Editing a nanobody against a plasmid killer protein

The target, a plasmid maintenance system killer protein: MEIFYKTKKLAKVLNSSKLIDKNYGASANKLKIRLDDMAMADNLEILMGLPGRHHPLTGDRKGQFACDLEHPFRLIYEPANEPLPTDENNSLIYSEVTIVEIIEVKDYH

The starting design, a 113-residue nanobody: QVQLQESGGGLVQAGGSLRLSCAASGNDFGIFIMGWYRQAPGKEREFVAAITYSGYTKYADSVKGRFTISRDNAKNTVYLQMNSLKPEDTAVYYCASGLGTYWGQGTQVTVSS

This is the structural model for those sequences.
Amino acid sequence: MEIFYKTKKLAKVLNSSKLIDKNYGASANKLKIRLDDMAMADNLEILMGLPGRHHPLTGDRKGQFACDLEHPFRLIYEPANEPLPTDENNSLIYSEVTIVEIIEVKDYH
Amino acid sequence: QVQLQESGGGLVQAGGSLRLSCAASGNDFGIFIMGWYRQAPGKEREFVAAITYSGYTKYADSVKGRFTISRDNAKNTVYLQMNSLKPEDTAVYYCASGLGTYWGQGTQVTVSS
Repeated sequence: MEIFYKTKKLAKVLNSSKLIDKNYGASANKLKIRLDDMAMADNLEILMGLPGRHHPLTGDRKGQFACDLEHPFRLIYEPANEPLPTDENNSLIYSEVTIVEIIEVKDYH
Repeated sequence: QVQLQESGGGLVQAGGSLRLSCAASGNDFGIFIMGWYRQAPGKEREFVAAITYSGYTKYADSVKGRFTISRDNAKNTVYLQMNSLKPEDTAVYYCASGLGTYWGQGTQVTVSS
């Protein structure tokens, strides 16, 4: 999939193995694995089947997704296709999501 | 500081099979995406196959159904099983790590008609 980044800082850091190591410590290796899976997966449906407990978020983050790093950190991302691919019930068509945006790495709890 | 060592290249008749191996040294590169590229004389290097640490695979259209990439994460080794080989598969095959951050020396594959 194509990967965009919410901020220029995220784009700079997450495109460098050395900066990932420097900025994310114990989560650095899992973060690299998650980004490689995102780059290689053709669409979100495929990505959701890969390791890391990829799942949709609810509430204030509805429309966003998470996957696990080193506990308690998660990688937060969202579909970025324009327009978003939805069915006749306005549900996201995961197999048609080919672009994602990285939002943040967050301590979830 | 990743070292990549290819092996298993050689001369084979059309319709035959070869298995390439790429051993990687050190612990940190064992999480990288691994791949195979090839370069025929007078042509640009082209993508053949890639595999993530998680085991997700991609193939060039020209090799789909004939080639299989796999990895053994415990041994830091990636394999390319090449079946139904054609003269057009003749090239130097390169192992790559980290989206092309590290390259092996290459191994020659020659498919005779």

The site was a largely helical face of the target. It combined nonpolar residues (I33, A39, M40, A41, I46, L50, P51) with acidic ones (D21, D36, D37, D42), along with S17, N29 and K32. The nanobody's CDR1 lay against the stretch from N29 to M40, while CDR2 covered D37, M40 and the loop residues beyond. Residues are numbered sequentially along each chain, without an antibody numbering scheme.

All structures and effects on binding here are computational predictions, not measurements. Edits were made to the nanobody, and each trial was built on and compared with the best design so far, called the parent.

Trial 1. The G98K variant was predicted to bind about as well as the parent. G98, in CDR3, had no consistent contact with the target, and lysine only grazed the target's S17. A long, flexible side chain at the rim can stay mostly in solvent, which may be why it mattered little. The starting design remained the parent.

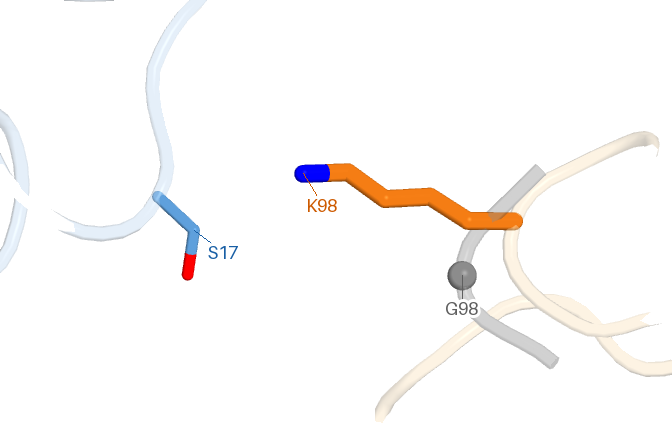
G98K beside the target's S17, with the old side chain in gray, the new one in orange and target residues in blue. Dashes in these pictures mark polar contacts in a single prediction; only those that persist from model to model count as bonds in the text.

Trial 2. For T52S/S54P, the predicted outcome was a far looser binder. In the parent, both CDR2 residues hydrogen-bonded to the target's D37, with T52 also resting on M40 and S54 on P51. The variant could not be placed on the target with confidence, so its contacts are unknown. Serine gives up threonine's methyl group, while proline has no hydrogen-bond donor and restricts the backbone. Either could have unsettled the loop.

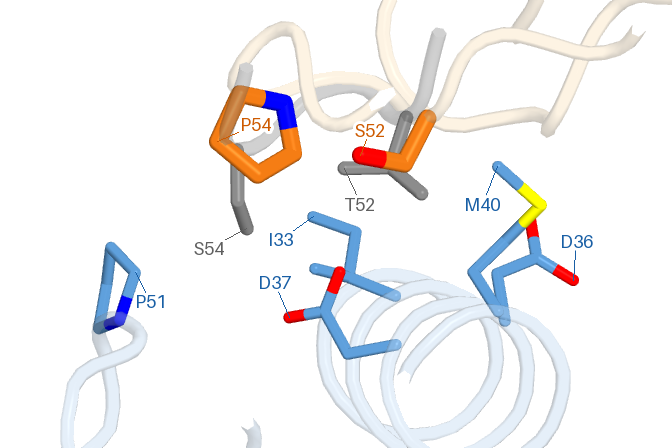
T52S/S54P with the target's I33, D36, D37, M40 and P51.

Trial 3. According to the model, I31V/T52I greatly decreased binding. I31, in CDR1, had packed against the target's N29, K32 and I33, and T52 had bonded to D37. No reliable pose emerged. Isoleucine is branched like threonine but lacks the hydroxyl that suits an aspartate partner, although this trial alone could not separate the two edits.

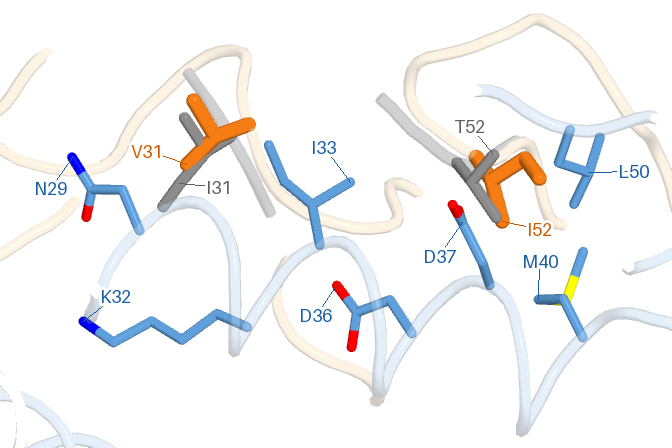
I31V/T52I with target residues including N29, K32, I33, D37 and M40.

Trial 4. Y53Q/Y56F was predicted to be strongly unfavorable. In CDR2, Y53 had covered the target's I33, and Y56 had filled the nonpolar patch of M40, A41, I46 and L50. Again, the binding pose was uncertain. Glutamine trades a broad ring for a flexible polar chain, and phenylalanine keeps the ring but drops the hydroxyl. Which loss mattered was unresolved.

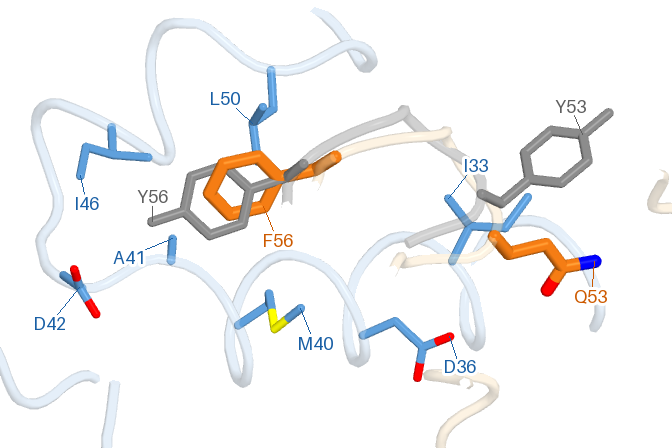
Y53Q/Y56F with target residues including I33, M40, A41, I46 and L50.

Trial 5. S54W came out as a worse binder in the prediction. Tryptophan kept serine's contacts with the target's D37 and P51 and added packing on the target's I33. However, the nanobody's T52 lost its hydrogen bond to D37, and Y56 lost touch with A41. The bulky ring seems to have won its extra contact by displacing its neighbors.

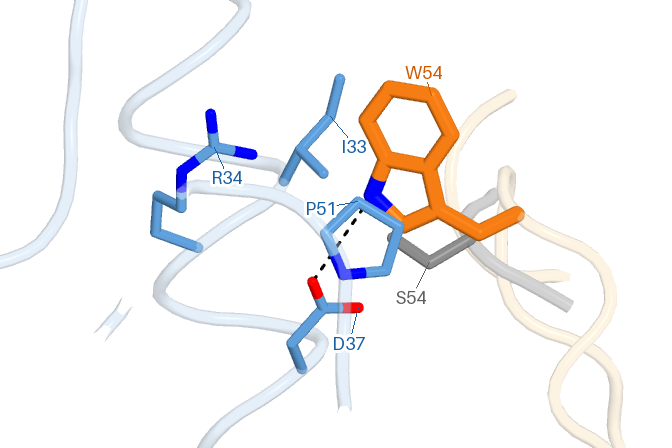
S54W with the target's I33, R34, D37 and P51.

Trial 6. The I31V variant, set against the parent, was predicted to be a stronger binder. Valine, one carbon smaller, packed on the same target residues as isoleucine: N29, K32 and I33. The contacts therefore did not explain the gain, though a slightly easier fit is possible. The result also pointed to T52I as the likely problem in trial 3. This variant became the parent.

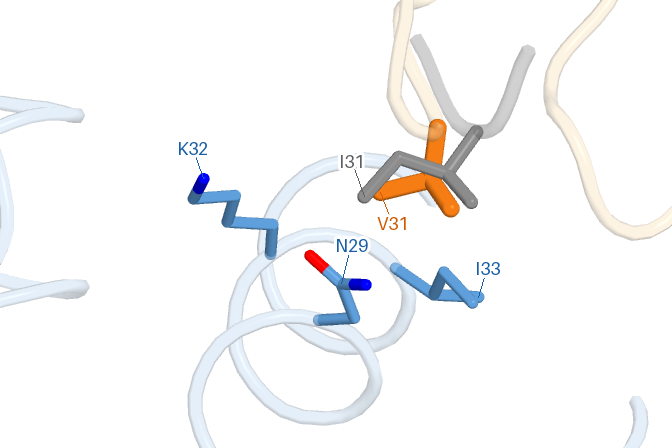
I31V with the target's N29, K32 and I33.

Trial 7. With T52R, the expected result was much looser binding. Threonine had bonded to the target's D37 and packed on M40, whereas the arginine variant had no dependable pose. A positive charge might seem a good match for D36 and D37, but arginine probably needed more room than this position offered. Together with trial 3, this suggested a need for a short side chain that can hydrogen-bond.

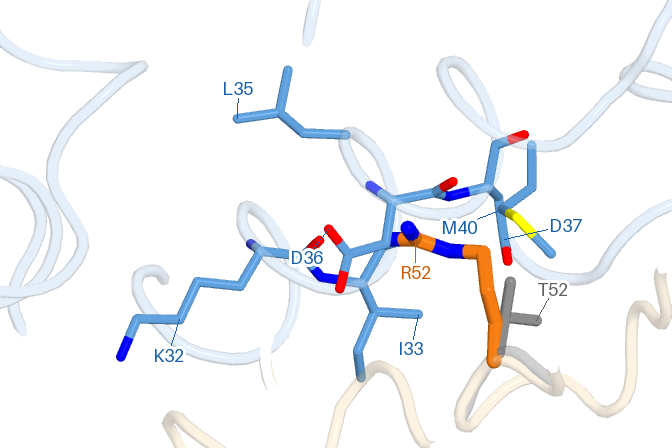
T52R laid onto the parent's pose, with target residues including D36, D37 and M40.

Trial 8. In the model, I33A increased binding. The nanobody's I33, in CDR1, had packed on the target's D36 and M40. Alanine still touched D36 and made a backbone hydrogen bond to it, as seen in the starting design, but no longer reached M40. The nanobody's K58 also lost its packing on M40. A gain despite these losses may mean that isoleucine had crowded the acidic D36. The edit was carried forward alongside I31V.

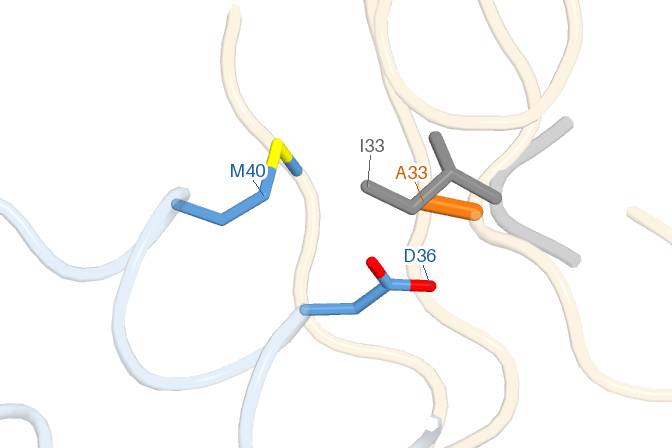
The nanobody's I33A edit with the target's D36 and M40.

Trial 9. F32H/K58F was computed to be highly unfavorable. In CDR1, F32 had packed on the target's S17, while histidine only brushed S17, K32 and D36. In CDR2, K58 had formed a salt bridge with the target's D42, while phenylalanine made just glancing contact with M40 and D42. Losing the charge pair was a plausible cause, but both positions had loosened their contacts.

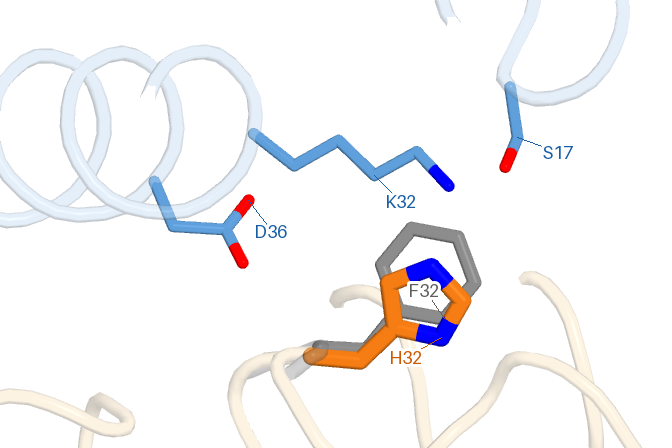
F32H with the target's S17, K32 and D36.

Trial 10. The prediction marked Y56I as a much worse binder. Tyrosine had spanned the target's M40, A41, I46 and L50. Isoleucine kept M40 and L50 and touched D37, but missed A41 and I46. Elsewhere in the nanobody, K58 regained its packing on M40 and S54 came away from P51. Being hydrophobic was apparently not enough, perhaps because a side chain branched next to the backbone could not reach across the patch.

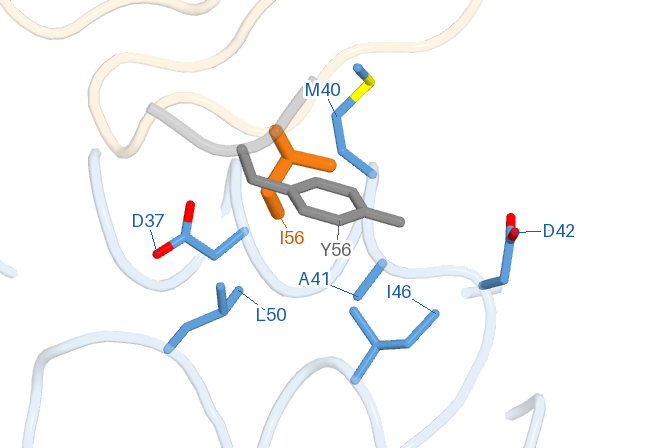
Y56I with the target's D37, M40, A41, D42, I46 and L50.

Trial 11. The Y53W/S54I variant was predicted to bind far more weakly than the parent. Y53 had rested on the target's I33, and S54 had bonded to D37 beside P51. The variant yielded no trustworthy pose. Both edits added bulk to the CDR2 loop, and isoleucine also removed a hydroxyl, so crowding, a lost hydrogen bond or both could have been responsible.

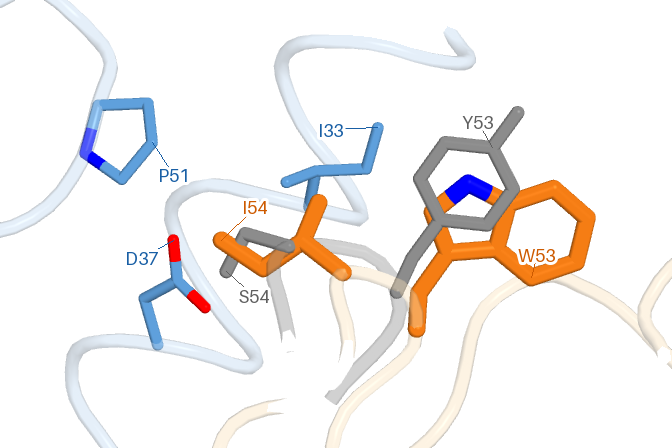
Y53W/S54I with the target's I33, D37 and P51.

Trial 12. For S54N/Y56L, the modelled outcome was binding on par with the parent. Asparagine, still compact and polar, preserved serine's hydrogen bond to the target's D37 and its packing on P51. Leucine gave up L50 but held M40, A41 and I46, and the nanobody's F32 picked up the target's K32. Compared with trial 10, this hinted that reaching A41 and I46 mattered more than having a ring at position 56, though the edits could have offset each other. Neither was kept.

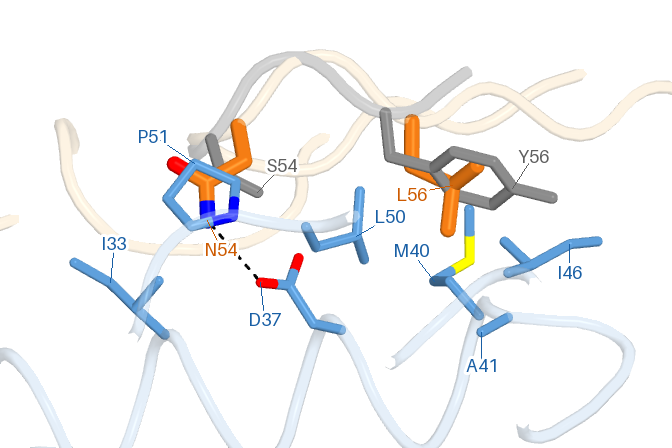
S54N/Y56L with target residues including D37, M40, A41, I46, L50 and P51.

Trial 13. According to the model, S54R sharply decreased binding. Serine had fitted against the target's D37 and P51, but with arginine the complex could not be modelled confidently. As at position 52, offering a positive charge to D37 did not help. Arginine's length may have been the obstacle, and the target's nearby R34 may have repelled it.

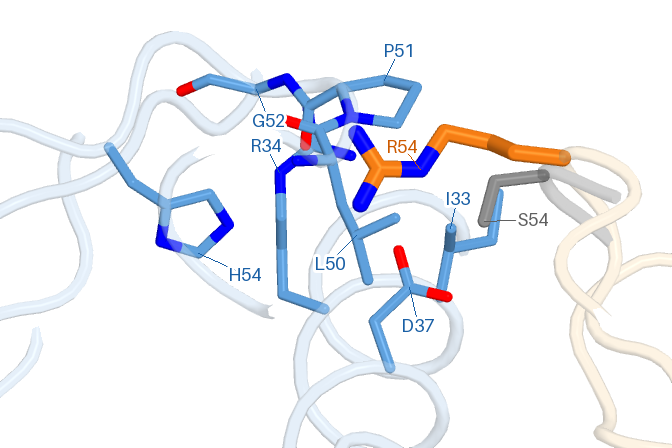
S54R laid onto the parent's pose, with target residues including I33, R34, D37, L50 and P51.

Trial 14. F32H/L99F was predicted to be favorable. L99, in CDR3, had only skimmed the target's D36 and A39, whereas phenylalanine packed on both and on M40. Histidine again swapped F32's packing on S17 for light contact with S17, K32 and D36. The new ring at position 99 was the more obvious explanation, but neither edit was tested alone. Since F32H was tolerated here, K58F became the likelier cause of the drop in trial 9. Both F32H and L99F joined the parent.

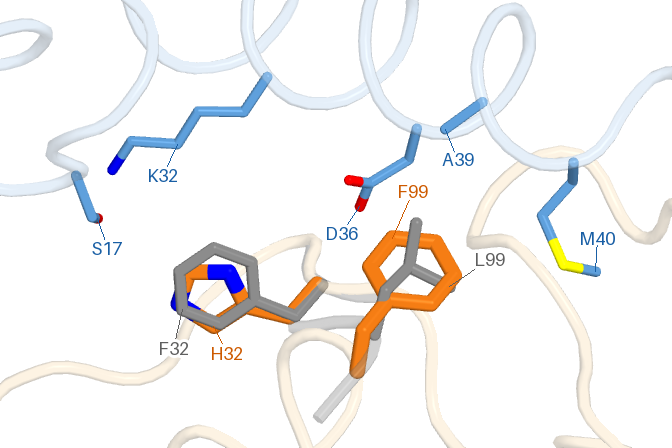
F32H/L99F with the target's S17, K32, D36, A39 and M40.

Trial 15. G98K, tried on this new parent, registered as a neutral change in the prediction. Glycine still had no stable contact, and this time lysine hydrogen-bonded to the target's S17. An exposed hydrogen bond competes with water and ties down a flexible side chain, so it may have offered little net benefit. The parent was unchanged.

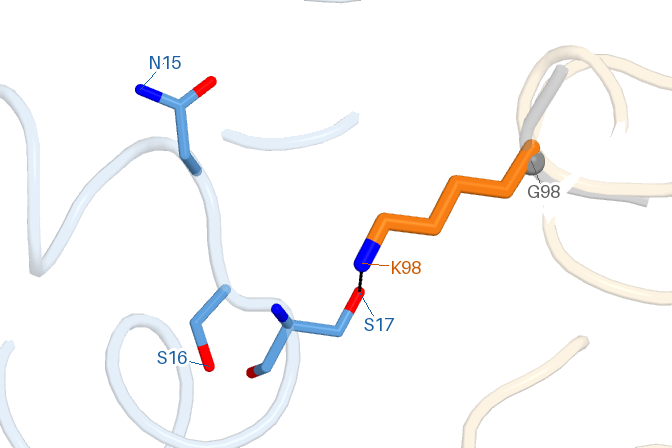
G98K with the target's N15, S16 and S17.

Trial 16. The T57A/G98K variant was predicted to be equivalent to the parent as a binder. T57, in CDR2, had been at the fringe of the target's M40, and alanine made no lasting contact. K98 again bonded to S17, and the nanobody's D28 no longer sat close to the like-charged D21 of the target. Even that relief brought no clear gain. Because G98K alone had been neutral, T57 seemed to contribute little. The edits were not kept.

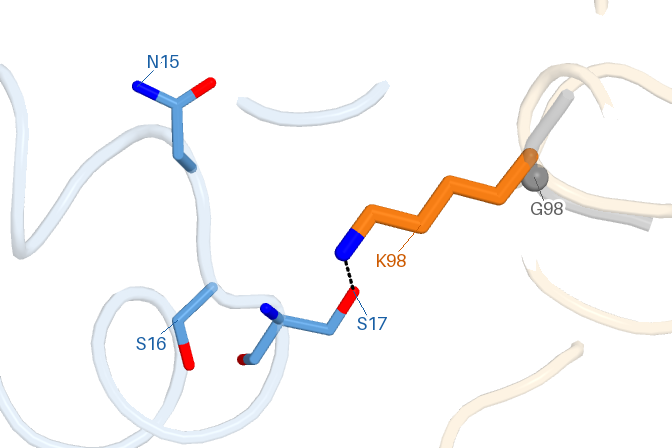
G98K with the target's N15, S16 and S17.

The best design overall came from trial 14 and carried I31V/F32H/I33A/L99F. It had a confidently modelled interface and was predicted to bind far better than the starting design.

Its sequence: QVQLQESGGGLVQAGGSLRLSCAASGNDFGVHAMGWYRQAPGKEREFVAAITYSGYTKYADSVKGRFTISRDNAKNTVYLQMNSLKPEDTAVYYCASGFGTYWGQGTQVTVSS

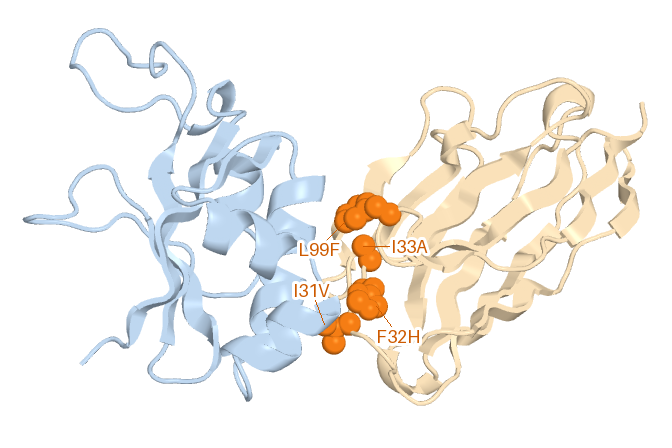
The whole final complex, with the target in pale blue, the nanobody in pale orange and the side chains that differ from the start as orange spheres.

For this target, the predictions favor leaving CDR2 much as it began. The nanobody's T52 and a compact polar residue at 54 hydrogen-bond to the target's D37. Y53 covers the target's I33, Y56 spans the patch of M40, A41, I46 and L50, and K58 pairs with D42. Asparagine at 54 and leucine at 56 were tolerated together. The changes to avoid are arginine or bulky nonpolar residues at 52 and 54, isoleucine at 56 and, probably, loss of the positive charge at 58.

Outside CDR2, the predictions favor smaller nonpolar side chains in CDR1: valine at 31 against the target's N29, K32 and I33, and alanine at 33, whose backbone bonds to D36. They also favor phenylalanine at 99 over the target's D36, A39 and M40, at least alongside histidine at 32. The edits tried at positions 57 and 98, on the edge of the interface, made little predicted difference.